Designing a minibinder against an RNA-binding S4 domain

The surface this binder covers runs across helices, strands and loops of an RNA-binding S4 domain-containing protein from the Terrabacteria group. It mixes hydrophobic side chains with arginines and glutamates, and includes a tryptophan near the end of the chain. The binder is a helical miniprotein of 91 residues. All structures and outcomes here are computed, with no measured affinities behind them.

Target sequence: MRVDKYLQISQLVRRRVMAQRLCDAGRIQINERRAKPAAPVAVGDVLDVNLGERRLRVRVLHLPASPREAARTAPFEILDQERTGRWP

Starting design: MSKEEELFELYRELKEASEKEYDPEEFRRIENRALKLARELGEENFAGVHLRYIELLFKEGPEKFSEEEYEKRVNNTLDFMMGRLYDAINE

Structure prediction before any mutation:
């Protein structure tokens, strides 16, 4: 599964176009290597996702086939989070 | 009650639930309220995905992880979900 699709289906990123932009900006890594939008994701991969004010490190647990499957399963686990902004 | 106040109440309830023995009926009540709020914000799919992980974490995490690791994972996961929903309230 393409990482840009995975990011959107798993709801790490709301829209696929934004996921593509993040990849193009070098803000997405798979196993500590910069990922192009089409880069494949596999179960067990570690993703680094830089959303600006929030940076996440996640491990891929499942590759959901649809948004409904993603809402029924846990597609990833959050290993670490850094943030420069904070909700109160 | 404002959406911000409702979100903070949900956060507090989820934190308290994380510190107790997993109770599926209690989690379902909190989950239903969180999904209702998320739906109002256009974030239902996001909340659904993350509430599934949160439930698995509460159910299995205390036995899988040390107390320190469990607390870290709970805080990271709740902060991510609540922060995204908070941002949606203030858009």
């Amino acid at each position: 599964m393409r990482v840009d699709k995975y990011l959107q289906i798993s709801q790490l990123v709301r829209r696929r176009v934004m996921a593509q932009r993040l990849c193009d900006a070098g803000r997405i890594q798979i196993n500590e290597r910069r990922a192009k939008p089409a880069a494949p994701v596999a179960v067990g991969d570690v993703l680094d996702v830089n959303l600006g004010e929030r940076r996440l490190r996640v491990r891929v647990l499942h590759l959901p086939a649809s948004p409904r499957e993603a809402a029924r399963t846990a597609p990833f686990e959050i290993l670490d989070q850094e943030r420069t902004g904070r909700w109160p | 009650m404002s959406k911000e106040e409702e979100l903070f109440e949900l956060y507090r309830e989820l934190k308290e639930a994380s510190e107790k023995e997993y109770d599926p009926e209690e989690f379902r009540r909190i989950e239903n309220r969180a999904l209702k709020l998320a739906r109002e914000l256009g974030e239902e799919n996001f909340a659904g995905v993350h509430l599934r992980y949160i439930e698995l974490l509460f159910k299995e995490g205390p036995e899988k992880f040390s107390e320190e690791e469990y607390e870290k994972r709970v805080n990271n996961t709740l902060d991510f979900m609540m922060g995204r929903l908070y941002d949606a309230i203030n858009e």

Each trial mutates the reference, meaning the best design so far, and is judged against it. Mutated positions are always the binder's, and the residues they contact are the target's.

What happens with V to T at position 49, H to W at 50, F to Y at 65 and M to I at 82? In helix 3, V49 touches target Q11, A70, A71 and P75, and H50 touches F76. F65 lies in a loop without a steady partner, and M82, in helix 4, meets W87.

Prediction: Predicted affinity rises sharply, and this becomes the reference. W50 rests on target F76 and I78 and hydrogen bonds to the Q11 backbone, while binder Y53 gains a bond to the S10 backbone. T49 keeps only Q11, I82 keeps W87, and Y65 stays uninvolved. Tryptophan's broad ring and NH donor plausibly help, though no mutation is isolated.

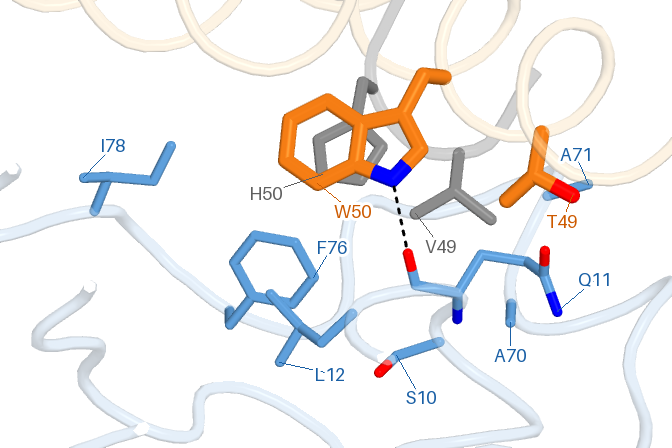
V to T at 49 and H to W at 50, with old side chains gray, new ones orange, and target residues including Q11, F76 and I78 blue. These views use one predicted model apiece and draw its polar contacts as dashes; the text counts only contacts that most of the models share.

How do Y to F at position 11 and F to I at 46 fare? Y11, in helix 1, lies against target W87, and F46, in helix 3, makes a backbone hydrogen bond to Q11.

Prediction: The pair is predicted to weaken binding greatly. F11 still meets W87, and I46 touches Q11 and R14 without the hydrogen bond. Losing the ring at 46 or the hydroxyl at 11 could be responsible.

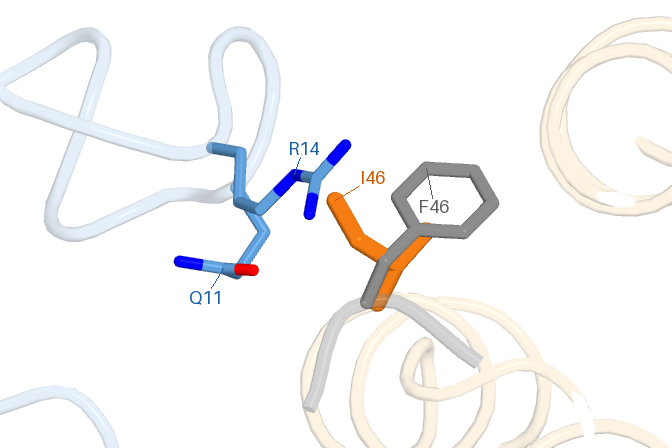
F to I at 46, beside target Q11 and R14.

What about R to N at position 73 and T to I at 77, both in helix 4? R73 forms a salt bridge with target E77, while T77 grazes I78.

Prediction: This trial is predicted to be about neutral, so the reference stays. Both new residues only brush I78. The salt bridge may be dispensable, or its loss offset by a new contact between binder W50 and target L12.

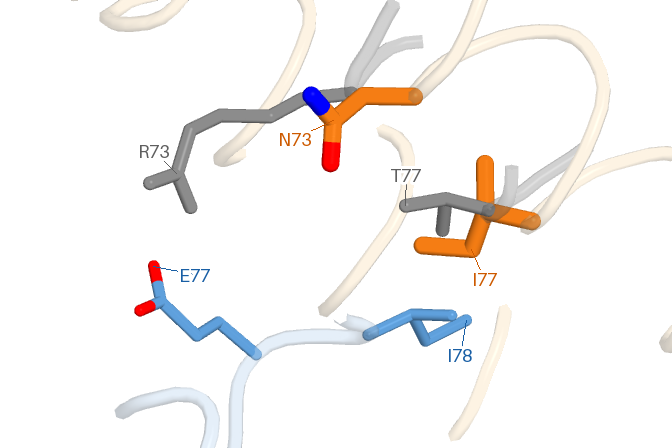
R to N at 73 and T to I at 77, near target E77 and I78.

What follows from L to T at position 56, R to K at 73, F to T at 80 and R to T at 84? L56 touches target T73, R73 pairs with E77, F80 covers L51, R54 and L56, and R84 sits near the similarly charged R14.

Prediction: Predicted affinity falls steeply. T84 removes a likely repulsion, but T56 loses its contact, K73 makes no salt bridge, and T80 reaches only R54. Threonine is probably too small and polar to cover the target's leucines.

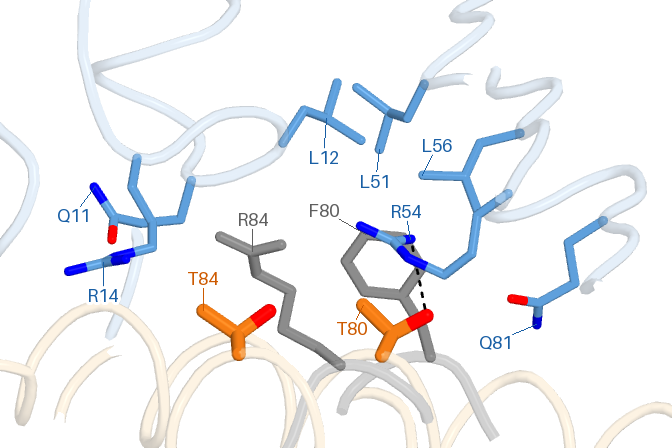
F to T at 80 and R to T at 84, with target R14, L51, R54 and L56.

And F to E at position 46, L to M at 56, I to Y at 82 and D to E at 87? F46 bonds to target Q11, L56 meets T73, I82 meets W87, and D87 lies near the negative E53.

Prediction: The set is predicted to be strongly deleterious. No reliable bound arrangement emerges, so contacts cannot explain it. A charge replacing the ring at 46 is one suspect.

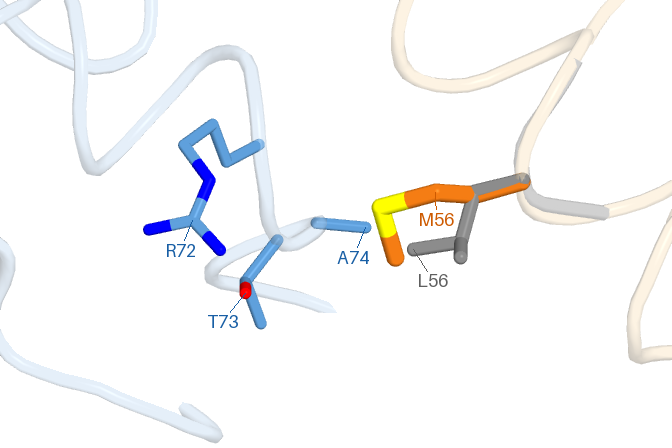
L to M at 56, overlaid on the earlier pose near target R72, T73 and A74.

What comes of F to M at position 8, F to Y at 46, I to A at 82 and D to N at 87? F8 lies on target W87 and P88, I82 also touches W87, F46 bonds to Q11, and D87 neighbours E53.

Prediction: This variant is predicted to bind far worse. M8 and A82 keep their partners, Y46 touches Q11 without the bond, and N87 skims E53. Smaller side chains may bury target W87 less well.

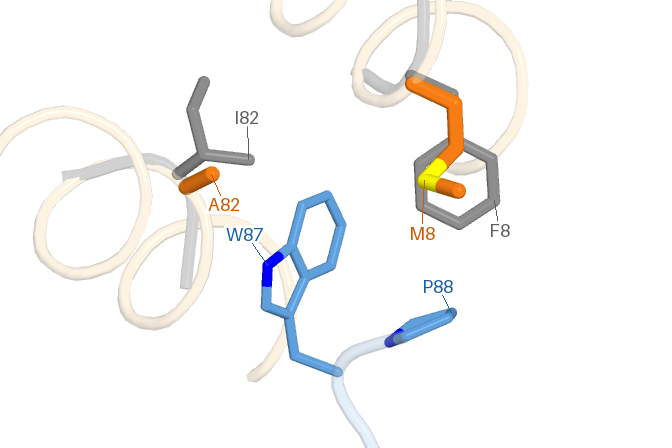
F to M at 8 and I to A at 82, around target W87 and P88.

How does the design respond to N to Y at position 45 and N to A at 76? N45 grazes target Q11, while N76 touches I78 and makes a backbone hydrogen bond to Q81.

Prediction: The mutations are predicted to strengthen binding, and both carry forward. Y45 still only grazes Q11, A76 sits against I78 and Q81, and binder F80 gains target L12. A nonpolar residue may suit the spot beside I78.

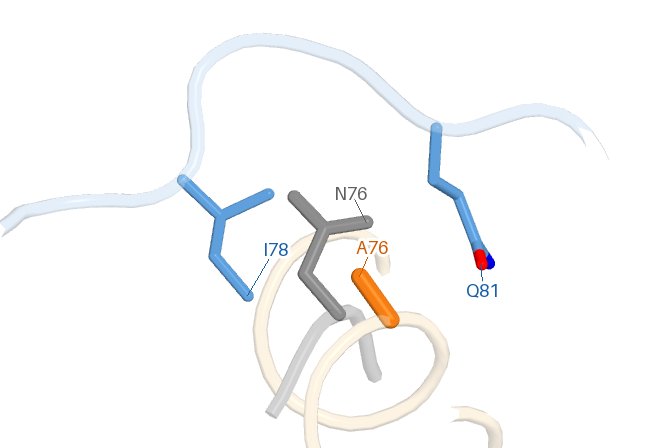
N to A at 76, next to target I78 and Q81.

What do E to Q at position 43 and F to N at 46 do? E43, in helix 3, forms a salt bridge with target R14, and F46 now lightly touches Q11.

Prediction: Predicted affinity falls a long way, and the binder cannot be placed with confidence. Glutamine lacks the charge to pair with R14 and asparagine lacks the ring, so either could matter.

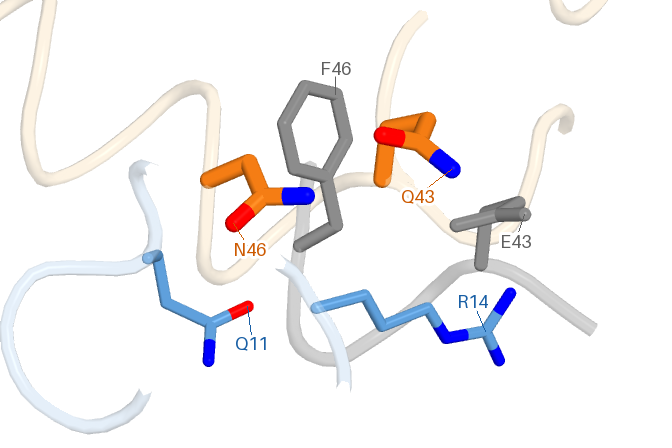
F to N at 46 and E to Q at 43, with target Q11 and R14.

What is the effect of R to S at position 52 and F to L at 80? R52 touches target A71, and F80 spans L12, L51, R54 and L56.

Prediction: The pair is predicted to bind worse. S52 retains A71, but L80 touches only target L56, suggesting that leucine cannot fill the space the ring occupies.

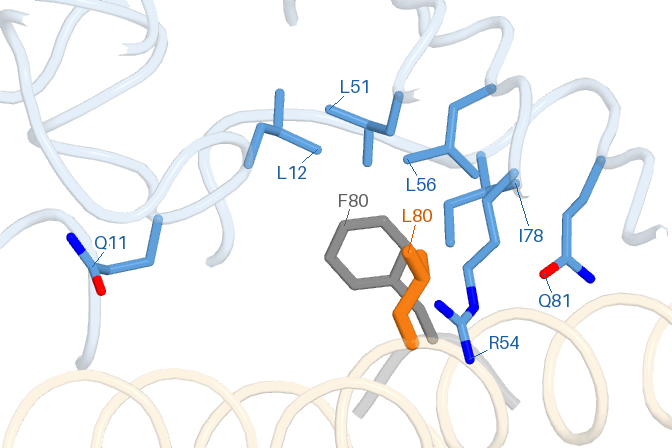
F to L at 80, among target L12, L51, R54 and L56.

What if R to S at position 52 comes with F to Y at 58? R52 meets target A71, and F58, also in helix 3, has no lasting contact.

Prediction: This combination is predicted to be beneficial and becomes the reference. S52 keeps A71 and Y58 finds no partner, so the contacts leave the gain unexplained. It does point to leucine at 80 as the previous trial's likely liability.

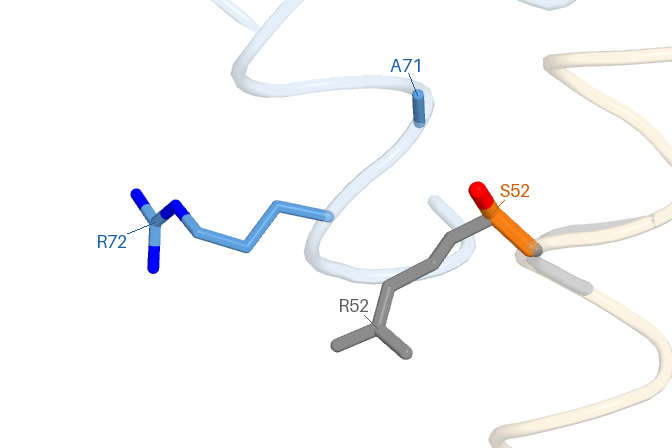
R to S at 52, beside target A71 and R72.

How about F to L at position 46 and R to E at 73? F46 now rests on target Q11 and R14, while R73 pairs with E77 and bonds to the I78 backbone.

Prediction: Together they are predicted to weaken binding severely, leaving no trustworthy model of the complex. Since asparagine at 73 appears tolerated, repulsion from target E77 or loss of the ring at 46 seems likelier than the missing bridge alone.

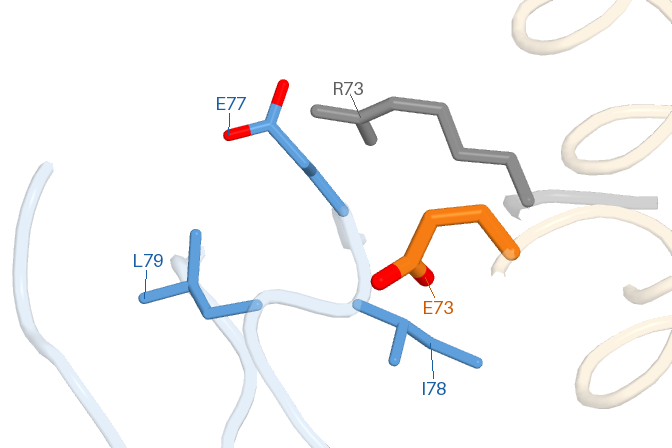
R to E at 73, near target E77, I78 and L79.

What results from E to D at position 4, E to I at 43, Y to E at 86 and D to N at 87? E4 has no steady partner, Y86 lies on target W87, and E43 and D87 form salt bridges with R14 and R54, respectively.

Prediction: The variant is predicted to bind much worse. E86 gains a salt bridge to target R86 and a hydrogen bond to W87, but I43 merely touches R14, and D4 and N87 hold nothing. The lost bridges may outweigh the new bonds.

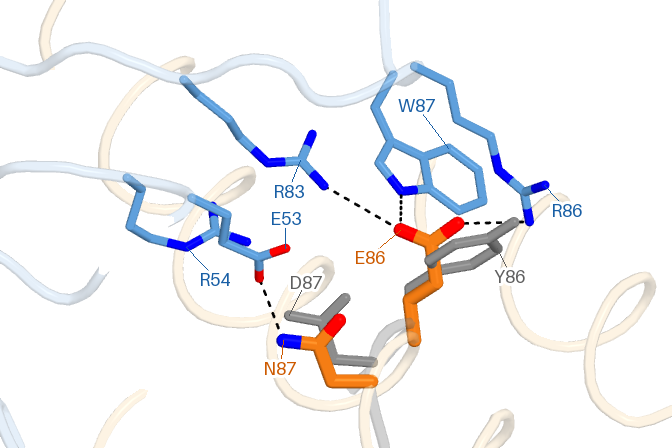
Y to E at 86 and D to N at 87, with target R54, R86 and W87.

Where do L to D at position 7, F to S at 80 and I to V at 82 lead? L7 brushes target W87, I82 rests against it, and F80 covers L51, R54 and L56.

Prediction: They are predicted to be highly deleterious, and the binder's placement is uncertain. All three remove hydrophobic surface, a plausible cause.

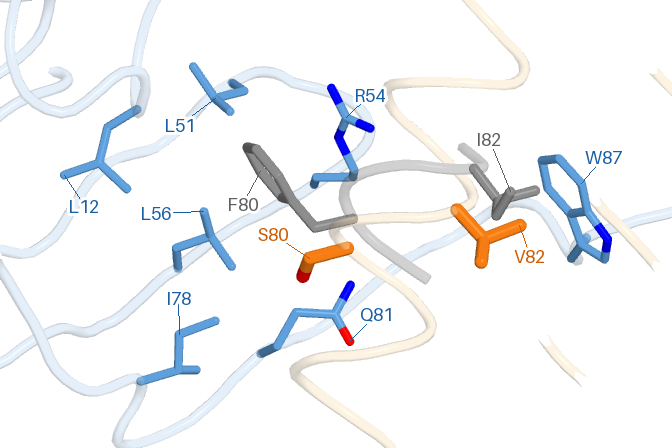
F to S at 80 and I to V at 82, with target L51, L56 and W87.

What changes with E to L at position 43, Y to F at 45 and A to L at 76? E43 pairs with target R14, Y45 now hydrogen bonds to Q8 and touches Q11 and P67, and A76 meets I78.

Prediction: Predicted affinity falls. L43 and F45 stay in contact but lose the salt bridge and hydrogen bond. L76 adds a backbone bond to Q81, apparently too little to compensate.

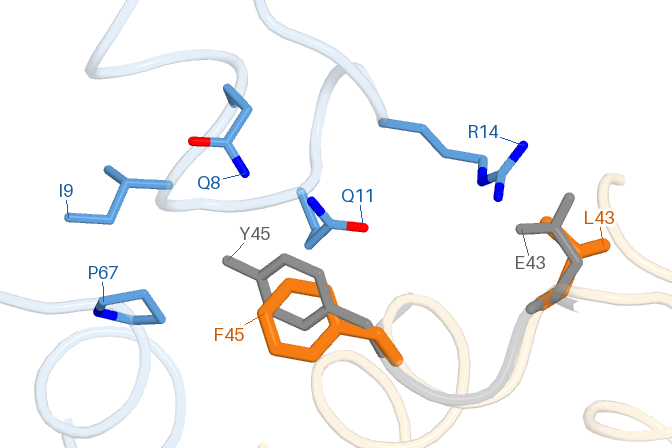
Y to F at 45 and E to L at 43, near target Q8, R14 and P67.

How do F to Y at position 8, Y to W at 45, F to N at 46 and D to W at 87 compare? F8 touches target W87 and P88, Y45 bonds to Q8, F46 meets Q11 and R14, and D87 pairs with R54.

Prediction: The set is predicted to weaken binding. N46 hydrogen bonds with Q11, but Y8 scarcely reaches W87, W45 loses Q8, and the new tryptophan at 87 touches target E53 without the R54 bridge. Those losses probably exceed the gains.

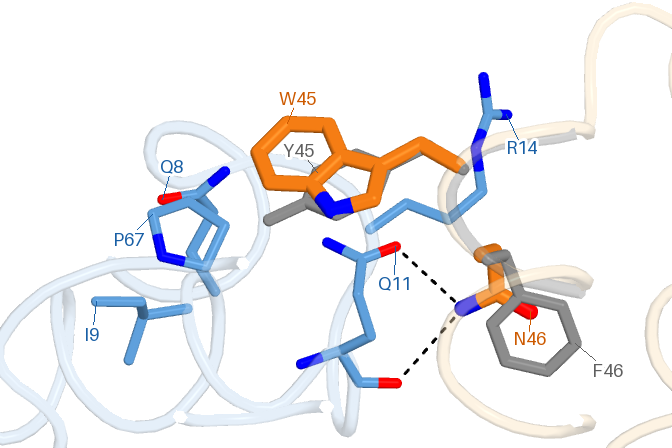
Y to W at 45 and F to N at 46, beside target Q8, Q11 and R14.

What about E to Y at position 43, Y to L at 45, W to Q at 50 and F to E at 80? E43 pairs with target R14, Y45 bonds to Q8, W50 engages Q11, F76 and I78, and F80 covers L51, R54 and L56.

Prediction: Predicted affinity falls heavily, with no dependable binding geometry. Removing aromatic rings and putting a charge beside the target's leucines could both contribute.

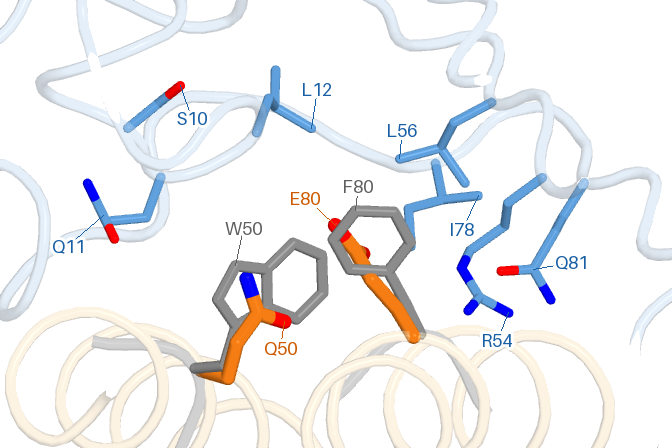
F to E at 80 and W to Q at 50, overlaid on the earlier pose near target Q11, L56 and I78.

What happens with E to Q at position 4, L to V at 7 and A to M at 76? E4 has no lasting contact, L7 grazes target W87, and A76 touches I78.

Prediction: This variant is predicted to bind better and becomes the reference. Q4 and V7 have no steady partners, while M76 lies across target I78, D80 and Q81. Methionine's flexible reach is a likely reason, though it is not tested alone.

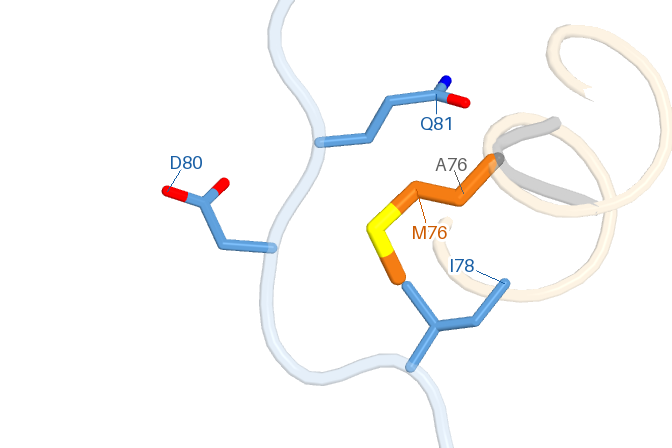
A to M at 76, with target I78, D80 and Q81.

That design is the best overall and is predicted to bind far better than the start. It carries Q4, V7, Y45, T49, W50, S52, Y58, Y65, M76 and I82.

Final design: MSKQEEVFELYRELKEASEKEYDPEEFRRIENRALKLARELGEEYFAGTWLSYIELLYKEGPEKYSEEEYEKRVNMTLDFMIGRLYDAINE

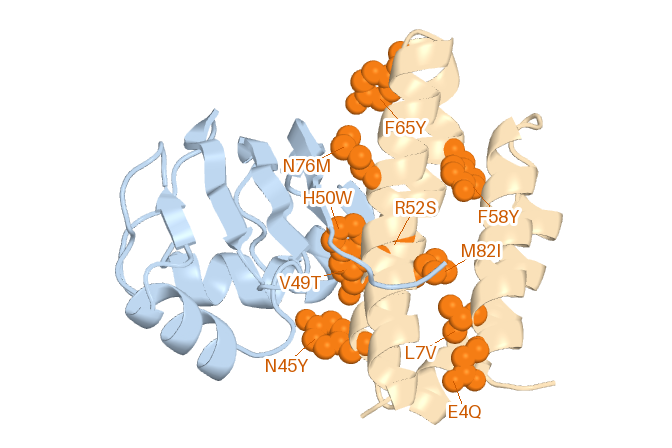
The final complex, with the target pale blue, the binder pale orange and side chains that differ from the start as orange spheres.

What does this target want from a binder? The predictions favor large aromatics on binder helices 3 and 4: W50 against target F76 and I78, Y53 beside P75, and F80 over L51, R54 and L56. W50 and Y53 also hydrogen bond to the target's backbone. They favor binder Y45 and F46 near target Q11 and R14, methionine at 76 along the target strand, and binder F8, Y11, I82 and Y86 around target W87. Acidic residues at 43 and 87 complement target R14 and R54.

Because the mutations come in groups, single-position lessons remain inferences. Still, the predictions argue against shrinking or charging position 80, replacing phenylalanine at 46, removing the acid at 43, placing an acid at 73, or thinning the hydrophobic cover on target W87.